Designing a nanobody against a Vibrio DUF3293 protein

The target is a DUF3293 domain-containing protein from Vibrio, possibly just one domain of it. Its binding site combines strands, neighbouring loops and a helix. The binder is a 121-residue nanobody with three binding loops, CDR1 to CDR3.

Target sequence: MRKYQINDWLWQAYASTHFVFSLPFPSPEFSIITAWNPQSCRLSYRENRANNEQLCQQFNSYPWAPVLAGDAAFEWVEESFAVAICLELALNLGRKFEQNAIFYVQNETVFLHSCIDSRCDELGVLSERIYVSG

Starting nanobody: QVQLVESGGGLVQAGGSLRLSCAASGFTGRILGTHWYRQAPGKEREWVAAIYTIGGPTHYADSVKGRFTISRDNAKNTVYLQMNSLKPEDTAVYYCNVQEFERGPGLNNYWGQGTQVTVSA

Modelled complex:
Amino acid sequence: MRKYQINDWLWQAYASTHFVFSLPFPSPEFSIITAWNPQSCRLSYRENRANNEQLCQQFNSYPWAPVLAGDAAFEWVEESFAVAICLELALNLGRKFEQNAIFYVQNETVFLHSCIDSRCDELGVLSERIYVSG
Amino acid sequence: QVQLVESGGGLVQAGGSLRLSCAASGFTGRILGTHWYRQAPGKEREWVAAIYTIGGPTHYADSVKGRFTISRDNAKNTVYLQMNSLKPEDTAVYYCNVQEFERGPGLNNYWGQGTQVTVSA
């Protein structure tokens, strides 16, 4: 049986993601994950917020903080979380909440990981992916 | 016009309680969360507690965990810090900080003027 694959256009959109952090996140390793728009299907703000409430309940004792994720101009925005969990747990949560991909940050380098298969791209330095006010 | 008004500070004996309020108005962007910070004389401002708009999760500095509770009343646009079992080392000016995001300006940090909390031995 052929597995679902992420469209290349969609993958490149993920790879261009920029972030706004509420506070500097002190962990040298953390994941950025969301429950926004499962399967990349638009939901209402209320529905997306409810999904994220369910997701953040999984964070328990792990340090976490809110993050906004969006395109470089922030014309679209998904409410997300930075959370100090390992890659495997982040992928499991991404799959549980029907996300196509998650981000993993290690030593200031951002990686894009597919939740569906083994695809992974190194995106570069996190500081270059912070939204620049304009 | 953005306004943050802290209130509820005062003088209290060790072991007592106070409830701080941060009333917010005039925000047009997306509020990420509200934090309480405190600053004792001659010391750096330190983070105390946070409540985030997504899911309403709360976080606390180790020094206040179990004694302080942050909460939000969305109808009144007000965040509270309930401070119980107060100690002299809790003496500080307490500041409310609201973080707002707007496309264009980006992340904005708004601070109140502070409210004094003094805990006597």
């Amino acid at each position: 049986m052929r597995k679902y694959q992420i469209n290349d256009w969609l993958w490149q959109a993920y790879a261009s993601t920029h972030f706004v952090f509420s506070l500097p996140f002190p962990s040298p390793e953390f994941s950025i994950i969301t429950a926004w728009n499962p399967q990349s299907c638009r939901l209402s703000y209320r529905e997306n917020r409810a999904n994220n409430e369910q997701l953040c309940q999984q964070f328990n004792s792990y340090p976490w903080a809110p993050v906004l994720a969006g395109d470089a101009a922030f014309e679209w925005v998904e409410e997300s979380f930075a959370v100090a969990i390992c890659l495997e747990l982040a992928l499991n949560l991404g799959r549980k909440f029907e996300q196509n991909a998650i981000f993993y940050v290690q030593n200031e380098t951002v990686f894009l990981h597919s939740c569906i298969d083994s695809r992974c791209d190194e995106l570069g330095v996190l500081s270059e992916r912070i939204y620049v006010s304009g | 016009q953005v306004q943050l008004v802290e209130s509820g500070g005062g003088l209290v004996q060790a072991g007592g309680s106070l409830r701080l309020s941060c009333a917010a108005s005039g925000f047009t962007g997306r509020i990420l969360g509200t934090h309480w910070y405190r600053q004792a004389p001659g010391k750096e401002r330190e983070w105390v507690a946070a409540i985030y708009t997504i899911g309403g999760p709360t976080h606390y500095a180790d020094s206040v965990k179990g004694r302080f509770t942050i909460s939000r009343d969305n109808a009144k646009n007000t965040v509270y810090l309930q401070m119980n079992s107060l100690k002299p080392e809790d003496t500080a000016v307490y500041y409310c900080n609201v973080q707002e995001f707007e496309r264009g300006p980006g992340l904005n940090n708004y601070w109140g003027q502070g409210t004094q909390v003094t805990v006597s031995a």

All structures and binding outcomes here are computer predictions, not measurements. Residues are numbered sequentially along each chain, not by an antibody scheme. Substitutions are always in the binder, and each mutant is built on and compared with the template, the best design so far.

1. Is there any binding benefit from Q99M with G106Y, both in CDR3? Result: None; the pair is a predicted liability. Binder Q99 hydrogen-bonds to target S22, including its backbone, while G106 only grazes the target. Methionine cannot replace those bonds, a possible cause, but the mutant has no reliable pose to inspect.

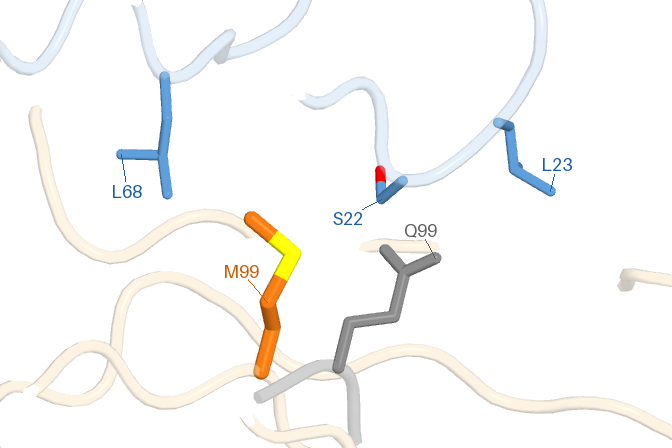
Q99M beside target S22, L23 and L68, with the old side chain gray, the new one orange and target residues blue. Here and below, any dashes link polar atoms that lie close in one sampled model; a bond that most other predictions lack is treated as absent in the text.

2. Are L32R in CDR1 and L107Q in CDR3 expected to increase affinity? Result: No, a decrease is expected. Binder L32 rests against target S22 and L68, and binder L107 against target V20. Polar replacements may suit these largely nonpolar contacts poorly, though the mutant's placement is uncertain.

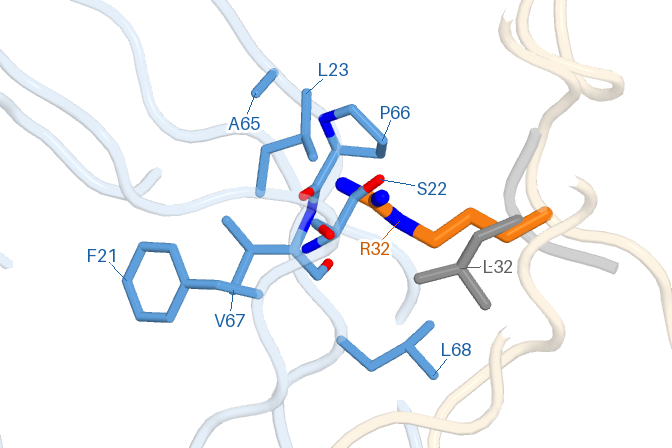
L32R, overlaid on the template's pose, near target S22, P66 and L68.

3. Does the CDR3 mutant F101W bind more tightly or more loosely than the template? Result: More loosely, by prediction. Binder F101 nestles among target V20, L68, F74 and Y131. Tryptophan may be too bulky for this hydrophobic patch, but no dependable pose emerges to confirm it.

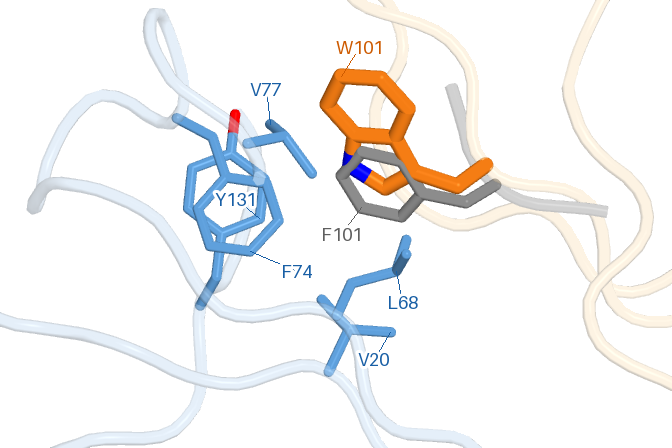
F101W among target V20, L68, F74 and Y131.

4. How do Y52D in CDR2 and Q99L affect affinity? Result: Predicted affinity decreases. The binder gives up a ring lying against target W64 and P66, along with the amide that bonds to target S22. Either loss could matter, and the new contacts cannot be modelled confidently.

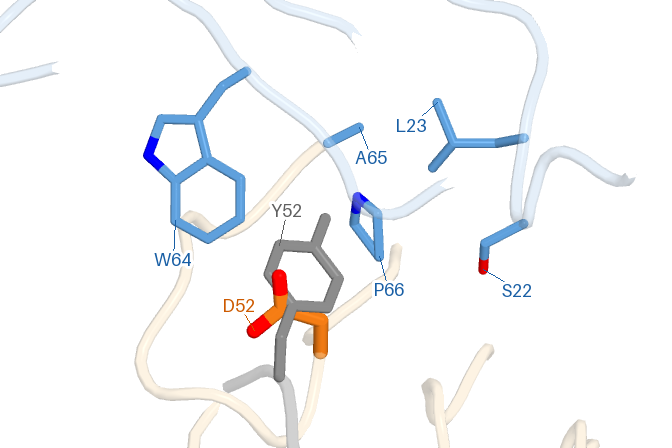
Y52D near target W64, A65 and P66.

5. Does binding benefit from G55Y in CDR2? Result: Yes, a large predicted benefit. Glycine only brushes target E53. Tyrosine reaches target R49, N52, E53, C56, W64, E79 and F81, hydrogen-bonding to N52 and E79. A ring with a polar tip seems well matched to this mixed surface. This mutant becomes the template.

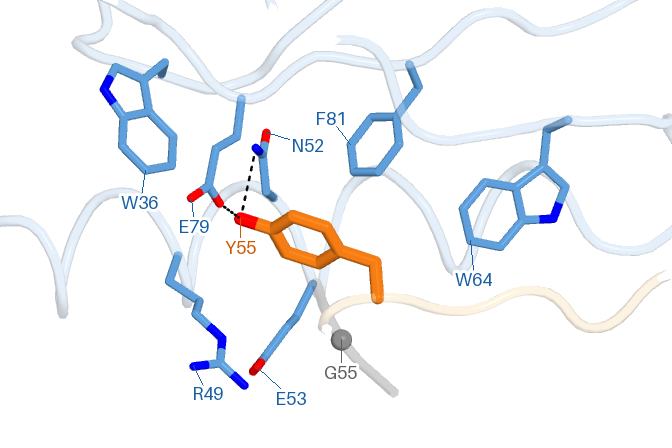
G55Y among target R49, N52, E53, W64, E79 and F81.

6. Should L32F with P105R in CDR3 raise affinity? Result: Yes, an increase is expected. In the template, binder L32 packs only against target L68; phenylalanine also covers S22, P66 and V67. Binder R105 makes a backbone hydrogen bond to target S133, which proline hardly touched. Both may help, and both enter the template.

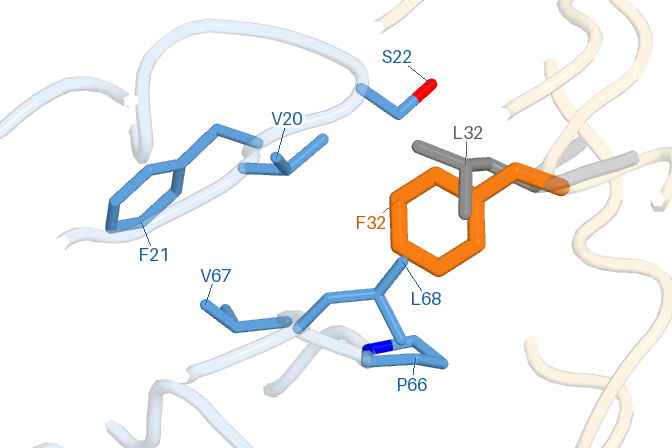
L32F beside target S22, P66, V67 and L68.

7. Is binding tighter or looser with Q99S and R105S? Result: Much looser, as modelled. Binder S105 keeps the backbone bond to target S133, but binder S99 loses glutamine's hydrogen bonds to target S22. Serine's short reach at 99 is the likelier cause, although it is not tested alone.

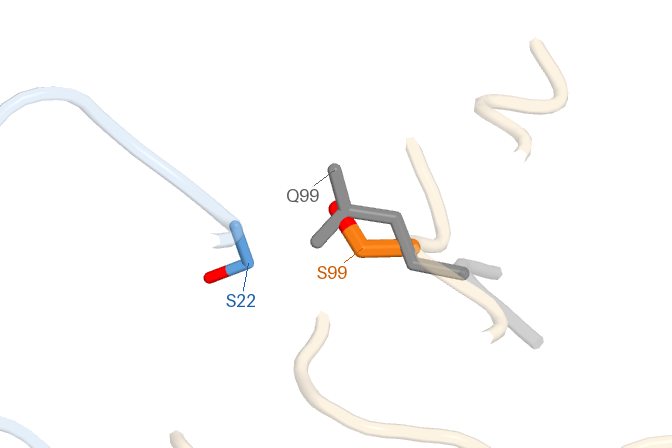
Q99S beside target S22.

8. What do G104R and L107V, both in CDR3, do to affinity? Result: Predicted affinity falls sharply. Valine still meets target V20, as leucine did. Binder G104's backbone bonds to target Y131 and S133 vanish, and arginine finds no stable contact. Glycine's flexibility may help this loop fit.

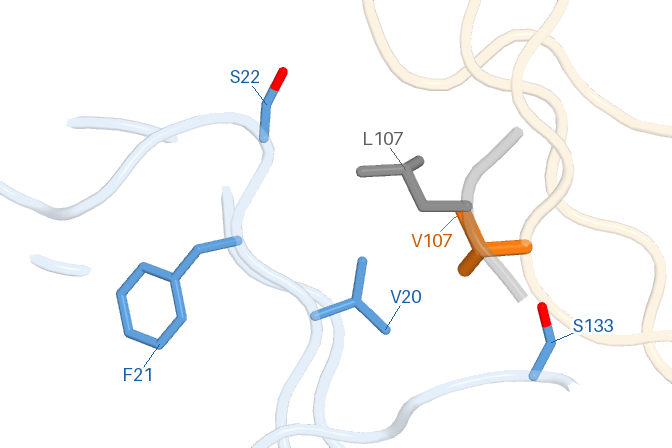
L107V near target V20, F21, S22 and S133.

9. Is anything gained from Y52I? Result: No, it is a large predicted liability. Isoleucine keeps tyrosine's contacts with target S22 and P66 but not A65, and binder H59 loses its bond to the backbone of target W64. A flat ring may support this region better than a branched side chain.

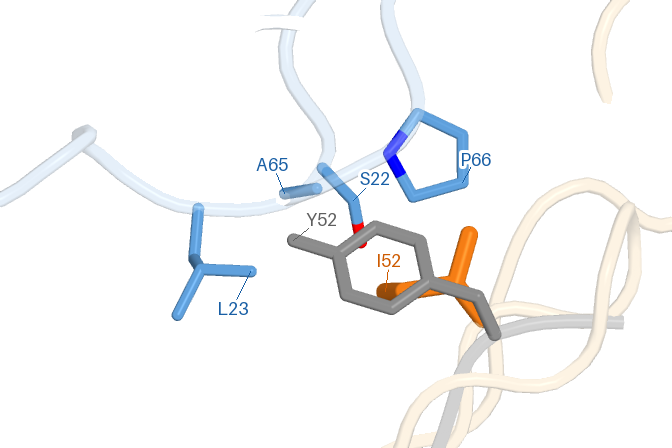
Y52I near target S22, A65 and P66.

10. Are Y55G and Q99E expected to increase affinity? Result: No, a large decrease is expected. Glycine surrenders tyrosine's broad packing and its bonds to target N52 and E79. Glutamate bonds to target S22 but no longer to its backbone, and the binder shifts. Undoing the gain of mutant 5 probably accounts for much of this.

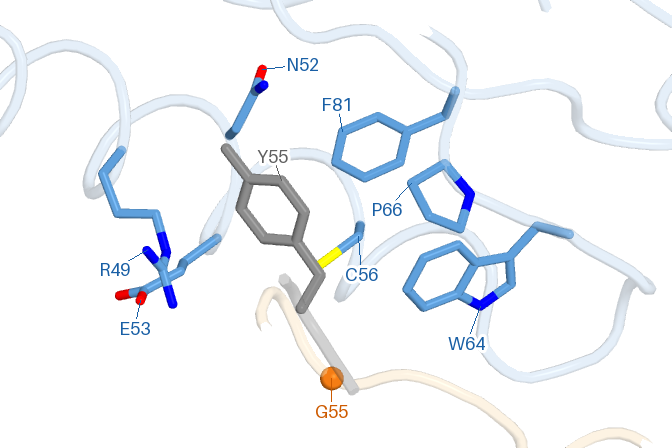
Y55G near target R49, N52, W64 and F81.

11. Do R30S in CDR1 and Y52F tighten or loosen binding? Result: They are predicted to loosen it. Phenylalanine preserves tyrosine's packing on target S22, A65 and P66, while serine loses binder R30's salt bridge to target E79. That points to the missing charge, without ruling out the missing hydroxyl.

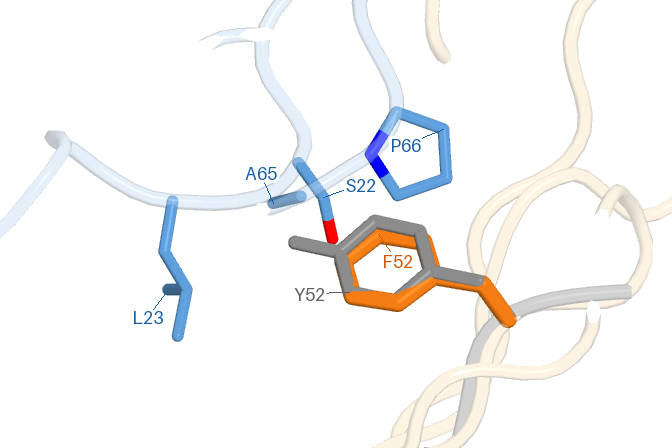
Y52F beside target S22, A65 and P66.

12. What is the effect of F32Y? Result: Computed affinity decreases. The ring stays against target S22, P66 and L68, and its hydroxyl adds bonds to the backbone of target P66 and V67. Packing on V67 is lost, as is binder I54's contact with target E79. The new bonds may not repay the cost of burying a polar group.

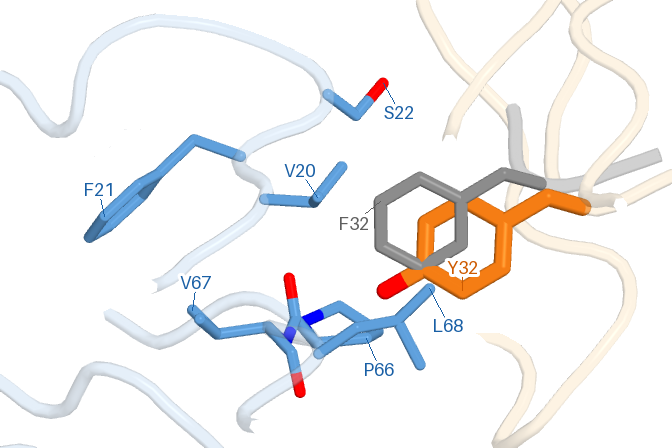
F32Y beside target S22, P66, V67 and L68.

13. Is there a binding benefit from T53S with P57F, both in CDR2? Result: Yes, a predicted benefit. Binder position 53 has no lasting target contact before or after. Proline at 57 lies against target W64 and P66, whereas phenylalanine meets C56, W64 and F81, and binder Y55 gains a bond to target W36. Aromatic packing is a plausible reason, though neither substitution is tested alone. Both join the template.

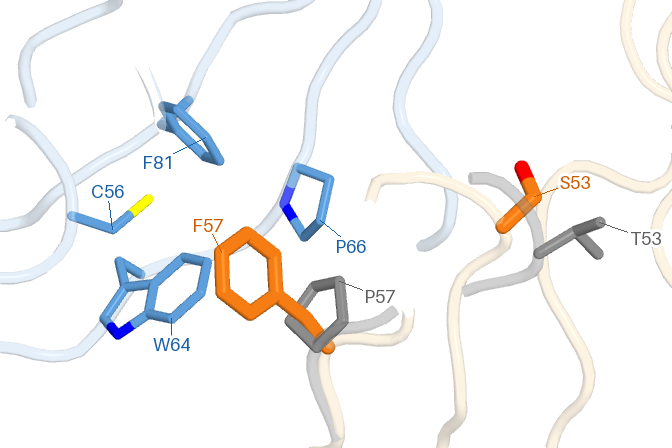
P57F and T53S, with the old binder overlaid on the new pose, near target C56, W64, P66 and F81.

14. Should Q99E with G104R increase affinity? Result: No, a decrease is expected. Glutamate keeps one bond to target S22 but loses the one to its backbone, perhaps because it lacks glutamine's hydrogen-bond donor. The backbone at binder 104 switches from target Y131 to S133. Either change could be responsible.

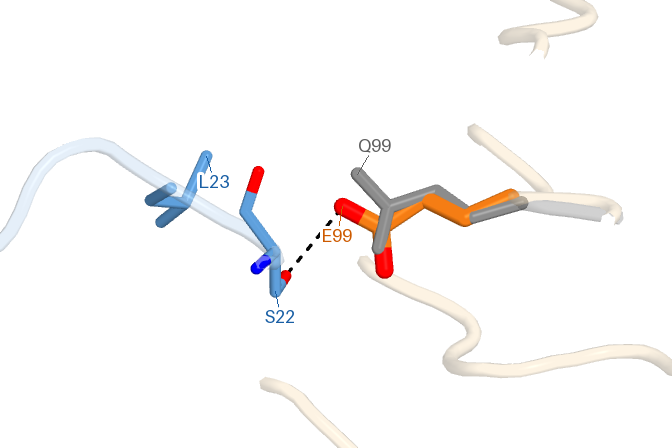
Q99E beside target S22 and L23.

15. Does the CDR3 pair F101D and N108M bind more tightly or more loosely? Result: Far more loosely, by prediction. Binder N108 scarcely meets target G134, whereas F101 occupies the hydrophobic patch around target L68 and F74. Replacing that ring with a charge is the likelier problem, though no trustworthy pose is available.

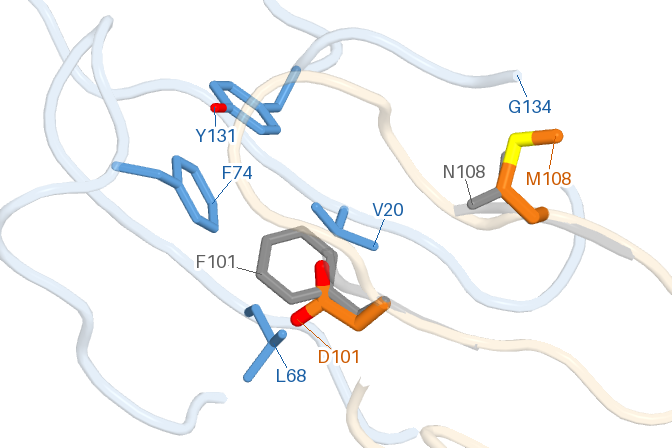
F101D and N108M, overlaid on the template's pose, with target V20, L68, F74, Y131 and G134.

16. How does R103F in CDR3 affect affinity? Result: No discernible effect is predicted. Arginine lies against target F74 and E75, and phenylalanine keeps only F74. The positive charge appears dispensable here, but the template stays unchanged.

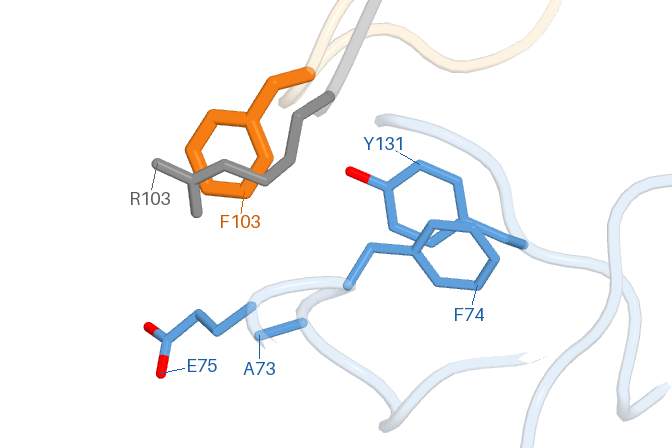
R103F near target F74 and E75.

17. Is there any benefit from R103T with L107F? Result: None; the predicted penalty is large. Threonine loses target F74 and only skims E75. Phenylalanine extends from target V20 to L68 and Y131, but the binder shifts and its Y55 loses the bond to target W36. The larger ring may crowd the interface, or threonine may be too small.

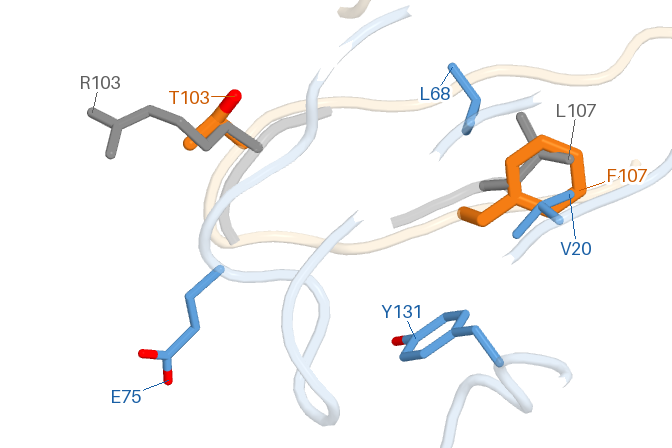
L107F and R103T, with the old binder overlaid on the new pose, near target V20, L68, E75 and Y131.

18. Are Y55G and G106S expected to raise affinity? Result: No, a large decrease is expected. Removing tyrosine erases bonds to target W36, N52 and E79, serine loses binder G106's backbone bond to target V132, and the pose moves. This agrees with tyrosine's value in mutant 5, though serine may add to the loss.

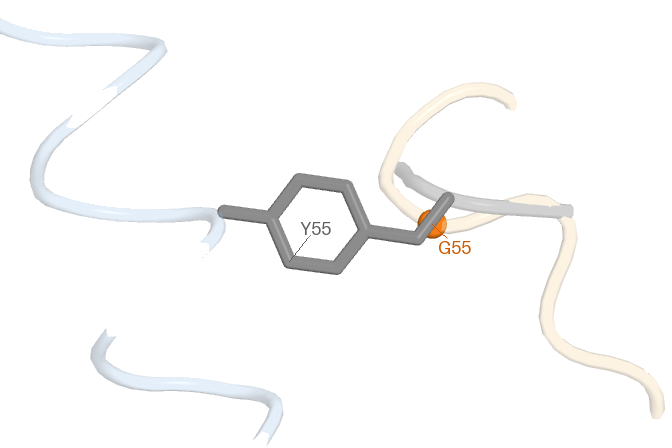
Y55G, with the old binder overlaid on the new pose and no target residue near enough to draw.

The best design is mutant 13, carrying L32F, T53S, G55Y, P57F and P105R. Its interface is modelled confidently, and it is predicted to bind far better than the starting nanobody.

Final nanobody: QVQLVESGGGLVQAGGSLRLSCAASGFTGRIFGTHWYRQAPGKEREWVAAIYSIYGFTHYADSVKGRFTISRDNAKNTVYLQMNSLKPEDTAVYYCNVQEFERGRGLNNYWGQGTQVTVSA

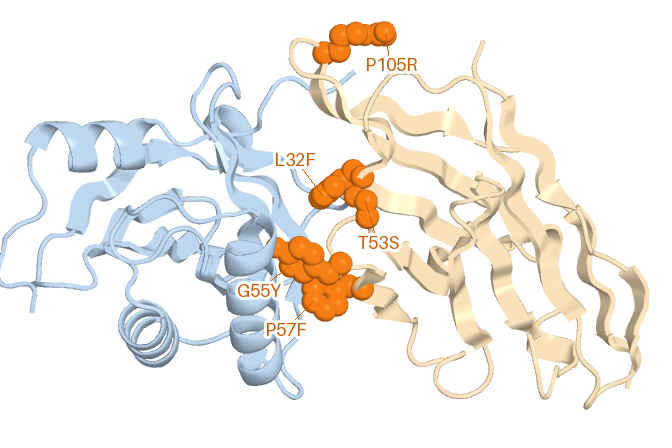
The final complex, with the target pale blue, the binder pale orange and the substituted side chains as orange spheres.

For this target, the predictions favor aromatic side chains at several binder positions. Tyrosine at 55 has the clearest support, packing against the target's helix and bonding to W36, N52 and E79. They also favor phenylalanine at 101 in the target's V20, L68, F74 and Y131 patch, phenylalanine at 32 over target P66 and L68, and tyrosine at 52 beside target S22 and P66.

Evidence from paired substitutions is less certain. It favors binder F57 against target W64 and F81, Q99 bonding to target S22, R30 pairing with target E79, and L107 on target V20. Glycines at binder 104 and 106 appear to suit backbone bonding to the target's C-terminal loop, while 103 accepts arginine or phenylalanine.

The predictions argue against tryptophan at binder 101, tyrosine at 32, isoleucine at 52 and, more tentatively, charges at hydrophobic contacts. Extra bulk or hydrogen bonds do not by themselves improve predicted binding.